# Designing a minibinder for a TnsA endonuclease domain protein

The target is a TnsA endonuclease N-terminal domain-containing protein from Nostocales.

Target sequence: MENDPEVLEYYYQLPPFKIQYKNAVGRNISHYHTPNFFVLRSTGAIWEEWKTVKALERLVLKYPGRYQKTETRHWHSLPEEAYAATYGLIYNICTNA

Starting binder sequence: SNKKKMKKFARNMLKILKKYKSKLSSKVKKSLISFIAHIIKQTYGASKKETEKIVKKFEKELN

In silico complex, binder last:
Amino acid sequence: MENDPEVLEYYYQLPPFKIQYKNAVGRNISHYHTPNFFVLRSTGAIWEEWKTVKALERLVLKYPGRYQKTETRHWHSLPEEAYAATYGLIYNICTNA
Amino acid sequence: SNKKKMKKFARNMLKILKKYKSKLSSKVKKSLISFIAHIIKQTYGASKKETEKIVKKFEKELN
């Protein structure tokens, strides 16, 4: 099992930030989001959101404009990813085993 | 208060970034300062003047 030697710091006290997007029926949605972790690396920073596979399967059904499954055990949240990208950062959804 | 929470957030972020100053590229520092400025303005409602003062402090201490 490999360690991640490039991680410099984990930080979990990020304040919420406002995400805006259009849902599947074209309605403008605005909500606050707080990622679980801010992971600092020498190459950049990553916002990580940890959710169970069960929770993600429900979220994809309930909010298909926000959560999508792309491969087995890989999920995306495009609004959060777009917000991170505007600041040169990455947003990842991570799951438990 | 929002101003107290804002200052605590900024102090914590600066502490972390200073700790790893020599390991962070200029590009990464700029990205993080931009993100922190956004949060200070959006979430904590800081004025443009307050935000610029904090950004200048980050730039001074990280470069």
């Amino acid at each position: 099992m490999e360690n991640d030697p490039e991680v410099l710091e984990y930080y979990y006290q990020l304040p919420p930030f406002k995400i805006q997007y259009k849902n599947a029926v074209g309605r403008n949605i605005s909500h606050y989001h707080t990622p679980n972790f801010f992971v600092l690396r020498s190459t950049g920073a990553i916002w990580e959101e940890w959710k169970t596979v069960k929770a993600l399967e429900r979220l994809v059904l309930k909010y298909p404009g926000r959560y999508q499954k792309t491969e087995t055990r890989h999920w995306h949240s495009l609004p959060e990813e777009a917000y991170a990208a505007t600041y040169g950062l990455i947003y990842n959804i991570c799951t438990n085993a | 208060s929002n101003k107290k929470k804002m200052k605590k957030f900024a102090r914590n972020m600066l502490k972390i970034l200073k700790k790893y100053k020599s390991k962070l590229s200029s590009k990464v520092k700029k990205s993080l300062i931009s993100f922190i400025a956004h949060i200070i303005k959006q979430t904590y409602g800081a004025s443009k003047k307050e935000t610029e003062k904090i950004v200048k402090k980050f730039e001074k201490e990280l470069n």

Every structure here is computed, and every verdict on binding is a prediction from a modeled interface rather than a measurement.

## The faces of the two helices

The first candidate carries L32V, in the binder's helix 2. Predicted affinity is about the same, so the starting design remains the parent sequence, the one on which new candidates are built. Binder Leu32 rests against target Phe38, and valine keeps that contact, which suggests that a somewhat smaller hydrophobic side chain can do the same job.

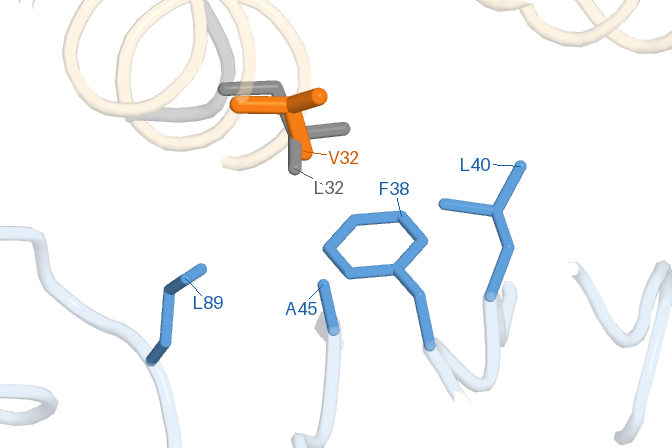
L32V beside target Phe38, Leu40, Ala45 and Leu89, with the old side chain in gray, the new one in orange and target residues in blue. Dashes in these pictures mark polar contacts in a single prediction; the text counts only contacts that most of the models share.

S34H, also in helix 2, leaves predicted affinity essentially unchanged and is not kept. Binder Ser34 only grazes target Tyr87, whereas histidine lies against it. An added contact does not necessarily bring a predicted gain.

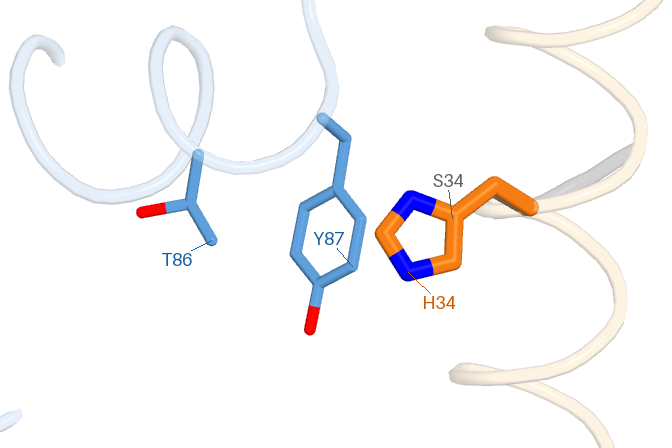
S34H with target Thr86 and Tyr87.

In helix 1, N12Y makes no appreciable difference to predicted affinity and is set aside. Binder Asn12 sits against target Tyr11, but the larger tyrosine merely brushes that residue and target Gln13. Elsewhere, binder Phe35 and Thr43 gain packing against target Tyr83 and Pro16, respectively, while binder Met13 leaves target Tyr11 and binder Lys19 loses its salt bridge to target Glu9. These shifts may offset one another.

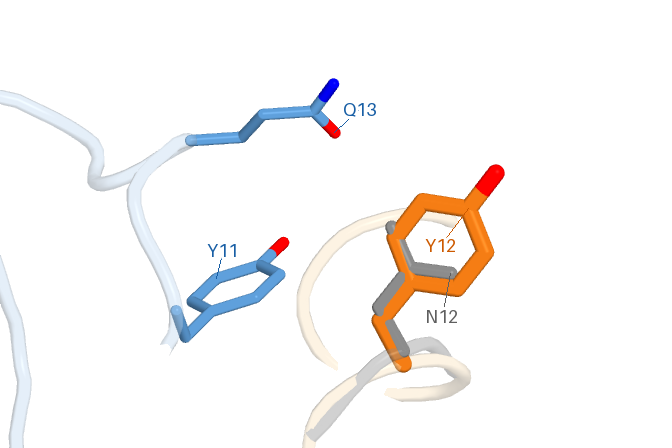
N12Y with target Tyr11 and Gln13.

With L32K, predicted affinity decreases, and the parent sequence keeps its leucine. That leucine contacts target Phe38, but lysine cannot be placed reliably, so its contacts are unknown. A likely explanation is the cost of drawing a charged group out of water and onto a nonpolar surface.

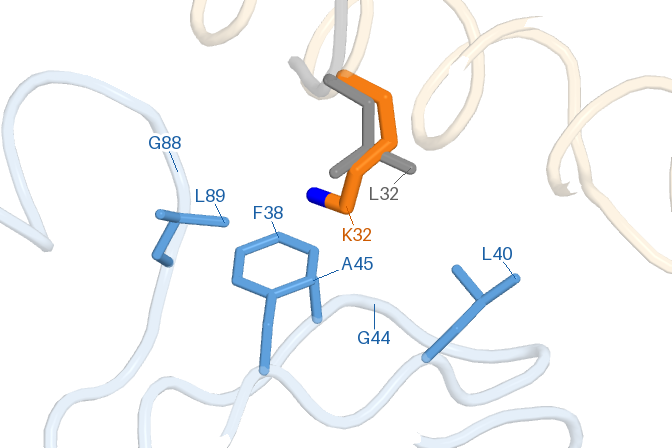
L32K with target residues including Phe38, Leu40 and Leu89.

Y44F, in helix 2, holds predicted affinity level and is not adopted. Either ring lies against target Pro15, so the hydroxyl of binder Tyr44 appears dispensable. A salt bridge also forms between binder Lys23 and target Glu6, without evident benefit.

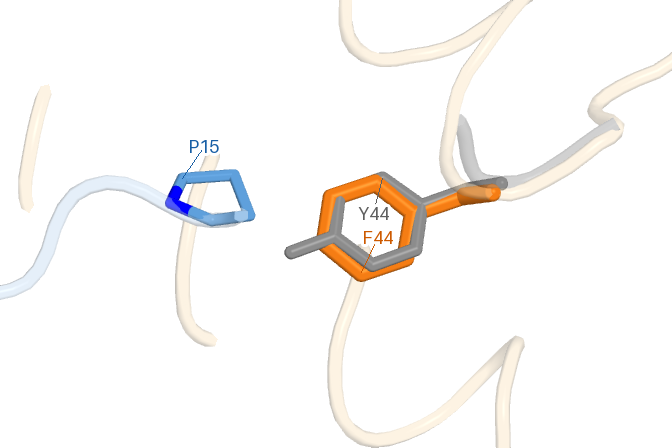
Y44F with target Pro15.

The next candidate carries N12W, and predicted affinity scarcely moves. Tryptophan retains the asparagine's contact with target Tyr11, while binder Leu32, Phe35 and Thr43 gain packing against target Leu89, Tyr83 and Pro16, respectively. Neither aromatic replacement offers an advantage, so binder Asn12 stays.

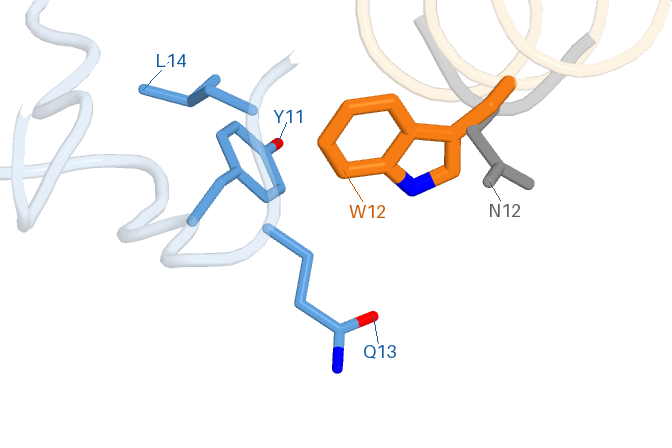
N12W with target Tyr11, Gln13 and Leu14.

L32E decreases predicted affinity and is discarded. Where binder Leu32 meets target Phe38, the model gives no trustworthy placement for glutamate. Since valine is tolerated and both charges are penalized, the problem is probably charge of either sign at a hydrophobic site.

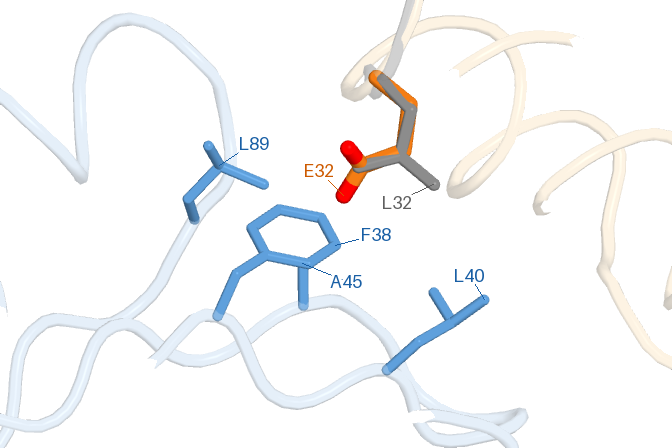
L32E with target Phe38, Leu40, Ala45 and Leu89.

For F9Y, in helix 1, predicted affinity is comparable to that of the parent sequence, which stays in place. Tyrosine leans on target Pro15 just as binder Phe9 does. Binder Leu32 and Phe35 pick up target Leu89 and Tyr83, respectively, while binder Asn12 loses target Tyr11. As at position 44, a hydroxyl seems to matter little on a ring facing this proline.

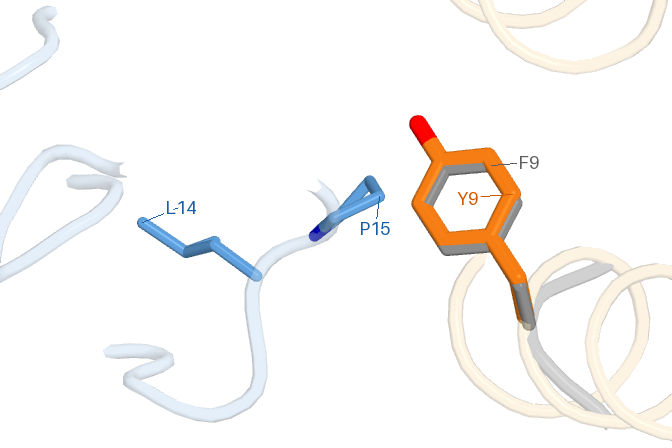
F9Y with target Leu14 and Pro15.

## The connecting loop and the start of helix 2

S25E changes the loop between the binder's helices. Predicted affinity increases, and this candidate becomes the parent sequence. Binder Ser25 hardly reaches target Ser42, whereas Glu25 forms a backbone-to-backbone hydrogen bond with it and rests against target Thr43. Binder Leu32 also gains contact with target Leu89. The new hydrogen bond does not use the carboxylate, so glutamate may help through packing or by favoring a suitable loop shape.

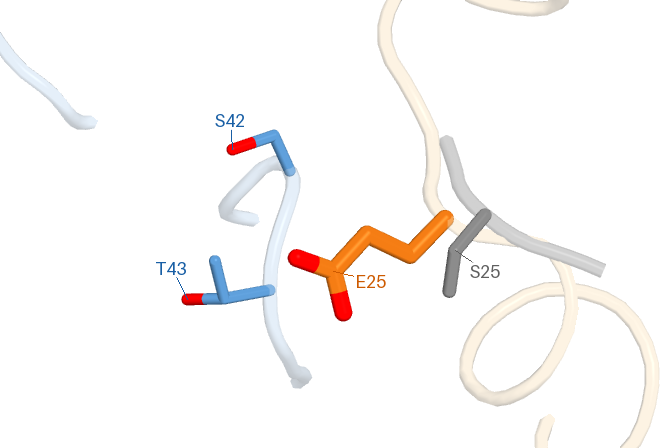
S25E with target Ser42 and Thr43.

E25D shortens that side chain by one methylene, and predicted affinity decreases, so binder Glu25 is retained. Aspartate preserves the backbone hydrogen bond to target Ser42 and the packing against target Thr43, leaving the loss unexplained by contacts. Negative charge alone is apparently not enough.

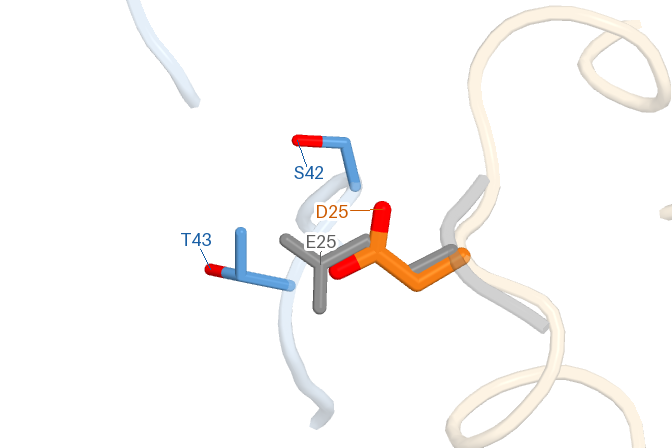
E25D with target Ser42 and Thr43.

With V28Q, early in helix 2, predicted affinity decreases sharply, and the substitution is rejected. Binder Val28 nestles against target Thr43 and Gly44, while the position of glutamine is too uncertain to interpret. Glycine has no side chain and lets a partner come close to the backbone, so a longer, polar residue plausibly fits poorly here.

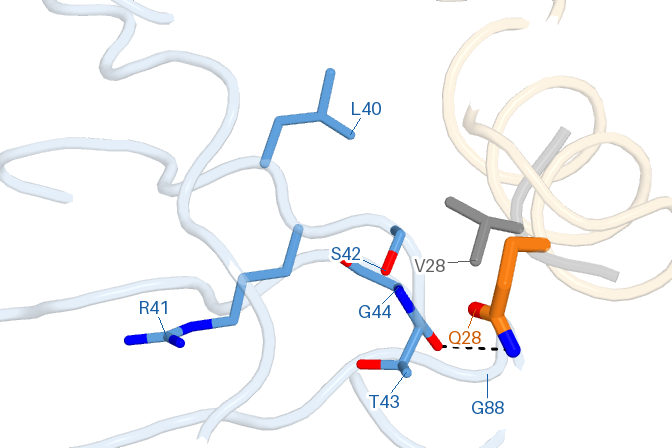
V28Q with target residues including Leu40, Thr43 and Gly44.

## Helix 1 along the target's strand

K23Q has little effect on predicted affinity and is not carried forward. Binder Lys23 and its glutamine replacement both lie against target Leu8. The contact probably relies on the methylene groups they share, with little need for the positive charge.

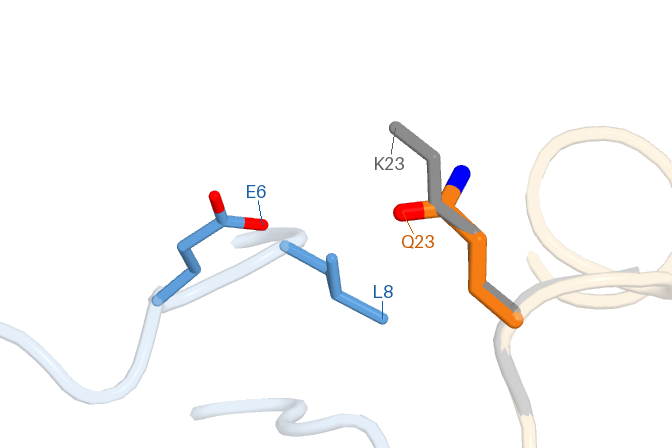
K23Q with target Glu6 and Leu8.

About one helical turn earlier, Y20H increases predicted affinity and joins S25E in the parent sequence. Like binder Tyr20, histidine packs against target Leu8 and Glu9, and it hydrogen bonds to the backbone of the former as well as to the latter. The unchanged contacts do not account for the gain. The smaller ring may make the same bonds with better geometry, though that is conjecture.

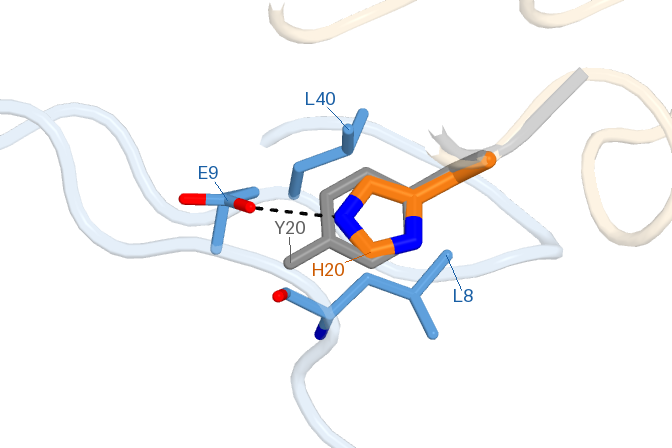
Y20H with target Leu8, Glu9 and Leu40.

Another turn back, I16L leaves predicted affinity steady, and binder Ile16 stays. Both isomers contact target Glu9 and Tyr11, suggesting that this spot accepts an aliphatic side chain with either branching pattern.

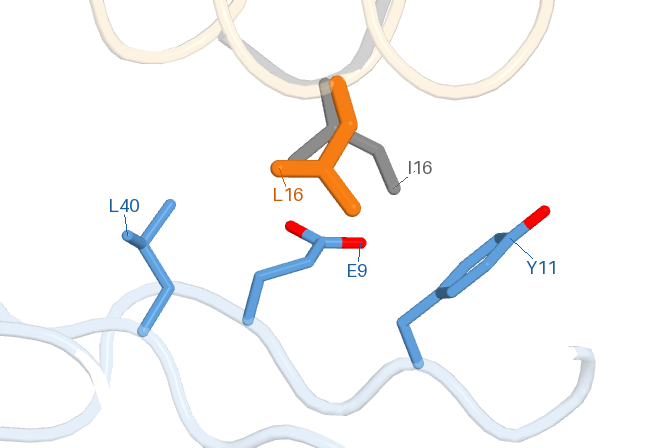
I16L with target Glu9, Tyr11 and Leu40.

## Helix 2 at the target's aromatic cluster

F35W brings a large increase in predicted affinity, and the parent sequence now carries Y20H/S25E/F35W. Binder Phe35 sits among target Phe17, Trp47, Tyr83, Tyr87 and Leu89. Tryptophan trades the contact with target Phe17 for one with Pro15, keeps the others and adds a hydrogen bond to target Tyr83. Binder Ser31 also comes to rest on target Leu89.

The indole of tryptophan offers a broader nonpolar surface than a phenyl ring, along with an NH that can donate a hydrogen bond. Both features plausibly suit a hydrophobic site lined with tyrosines, although this candidate cannot separate their contributions.

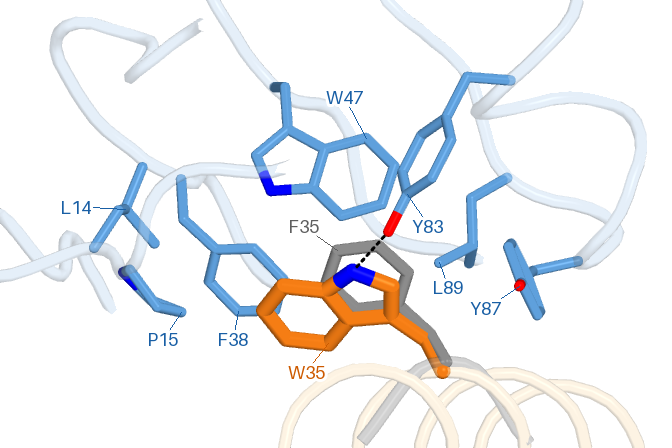
F35W with target residues including Pro15, Trp47, Tyr83, Tyr87 and Leu89.

## The loop and the early turns of helix 1

Back in the loop, E25H gives much the same predicted affinity, so the parent sequence stands. Histidine keeps the glutamate's backbone hydrogen bond to target Ser42 and its contact with target Thr43, and it also packs against that serine. Binder position 25 therefore does not seem to require a negative charge.

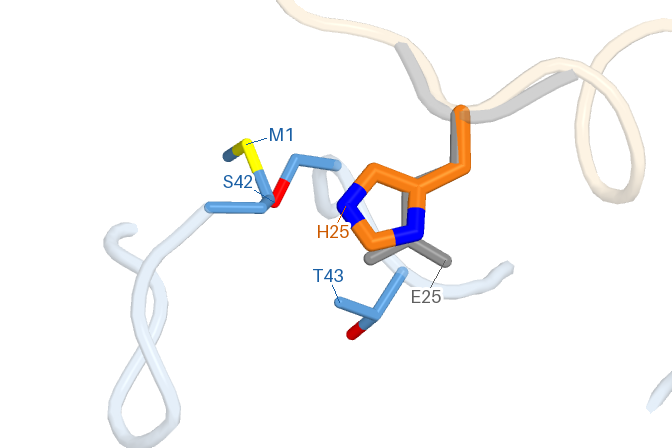
E25H with target Met1, Ser42 and Thr43.

E25S restores the starting residue. Predicted affinity decreases, and the reversion is dropped. Serine gives up the backbone hydrogen bond and the packing against target Thr43, leaving only a glancing contact with target Ser42. Binder Leu17 gains contact with target Leu40, which evidently does not compensate. The loop thus appears to matter even with His20 and Trp35 in the binder.

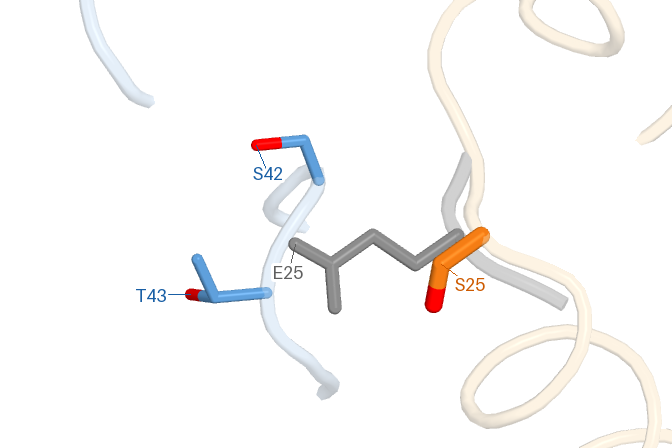
E25S with target Ser42 and Thr43.

K8R, early in helix 1, is neutral for predicted affinity and is not retained. Binder Lys8 only skims target Gln13, and arginine finds no lasting partner on the target. This fits a position at the margin of the interface.

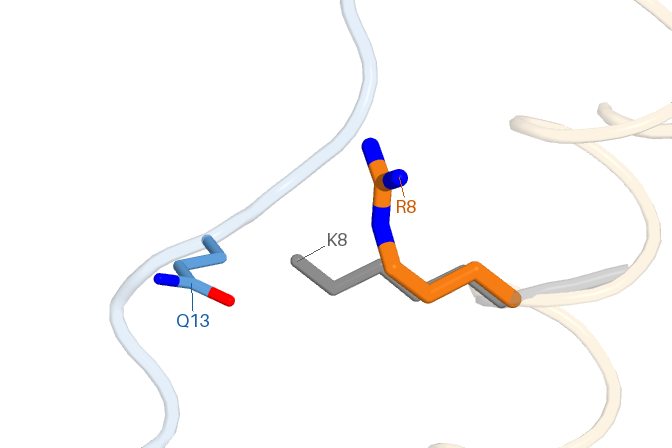
K8R with target Gln13.

When E25G removes the loop residue's side chain, predicted affinity decreases, and glutamate stays. Like serine, glycine makes only faint contact with target Ser42, losing the hydrogen bond and the packing against target Thr43. Binder Leu17 again meets target Leu40, while binder Trp35 loses target Pro15. Glycine has the backbone atoms needed for the bond, so its loss suggests that the side chain helps position the loop.

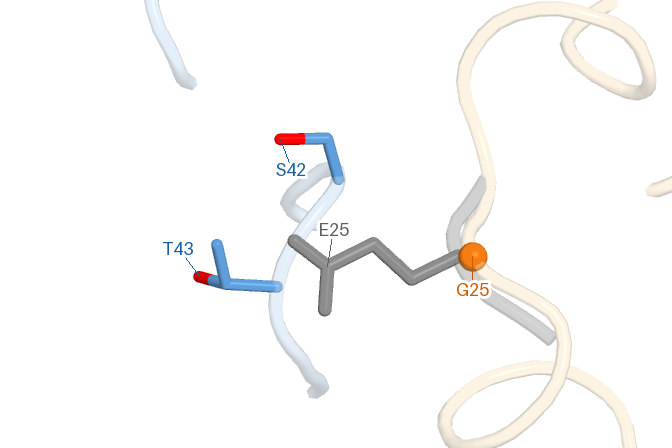
E25G with target Ser42 and Thr43.

## The interface as a whole

The best design carries Y20H/S25E/F35W. Its predicted affinity is far higher than that of the starting binder, and its interface is modeled with confidence.

Final binder sequence: SNKKKMKKFARNMLKILKKHKSKLESKVKKSLISWIAHIIKQTYGASKKETEKIVKKFEKELN

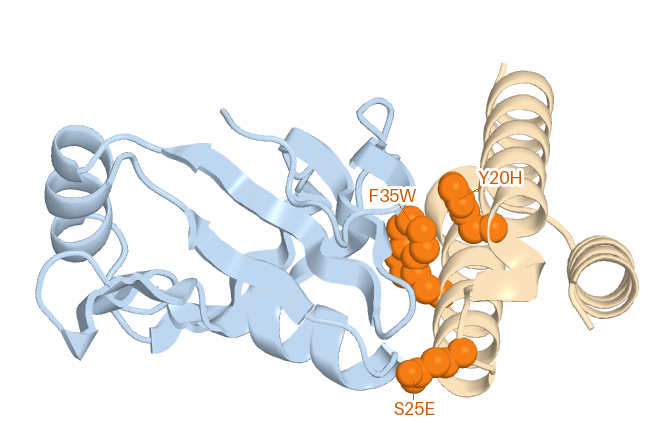
The final complex, with the target in pale blue, the binder in pale orange and the side chains changed by Y20H/S25E/F35W as orange spheres.

On the binder's helix 2, the predictions favor tryptophan at position 35, set among target Pro15, Trp47, Tyr83, Tyr87 and Leu89 and hydrogen bonded to Tyr83. Binder His38 hydrogen bonds to both of those tyrosines, though no candidate tests its importance. Nearby, the preference is for aliphatic side chains: a compact valine at binder position 28, and leucine or valine at 32.

On helix 1, histidine is favored over tyrosine at binder position 20, facing target Leu8 and Glu9. In the loop, glutamate or histidine at 25 supports the backbone hydrogen bond to target Ser42. Binder positions 8, 9, 12, 16, 23, 34 and 44 tolerate the substitutions tried but gain nothing from them. The predictions argue against serine, glycine or aspartate at 25, a charge of either sign at 32 and, most strongly, glutamine at 28.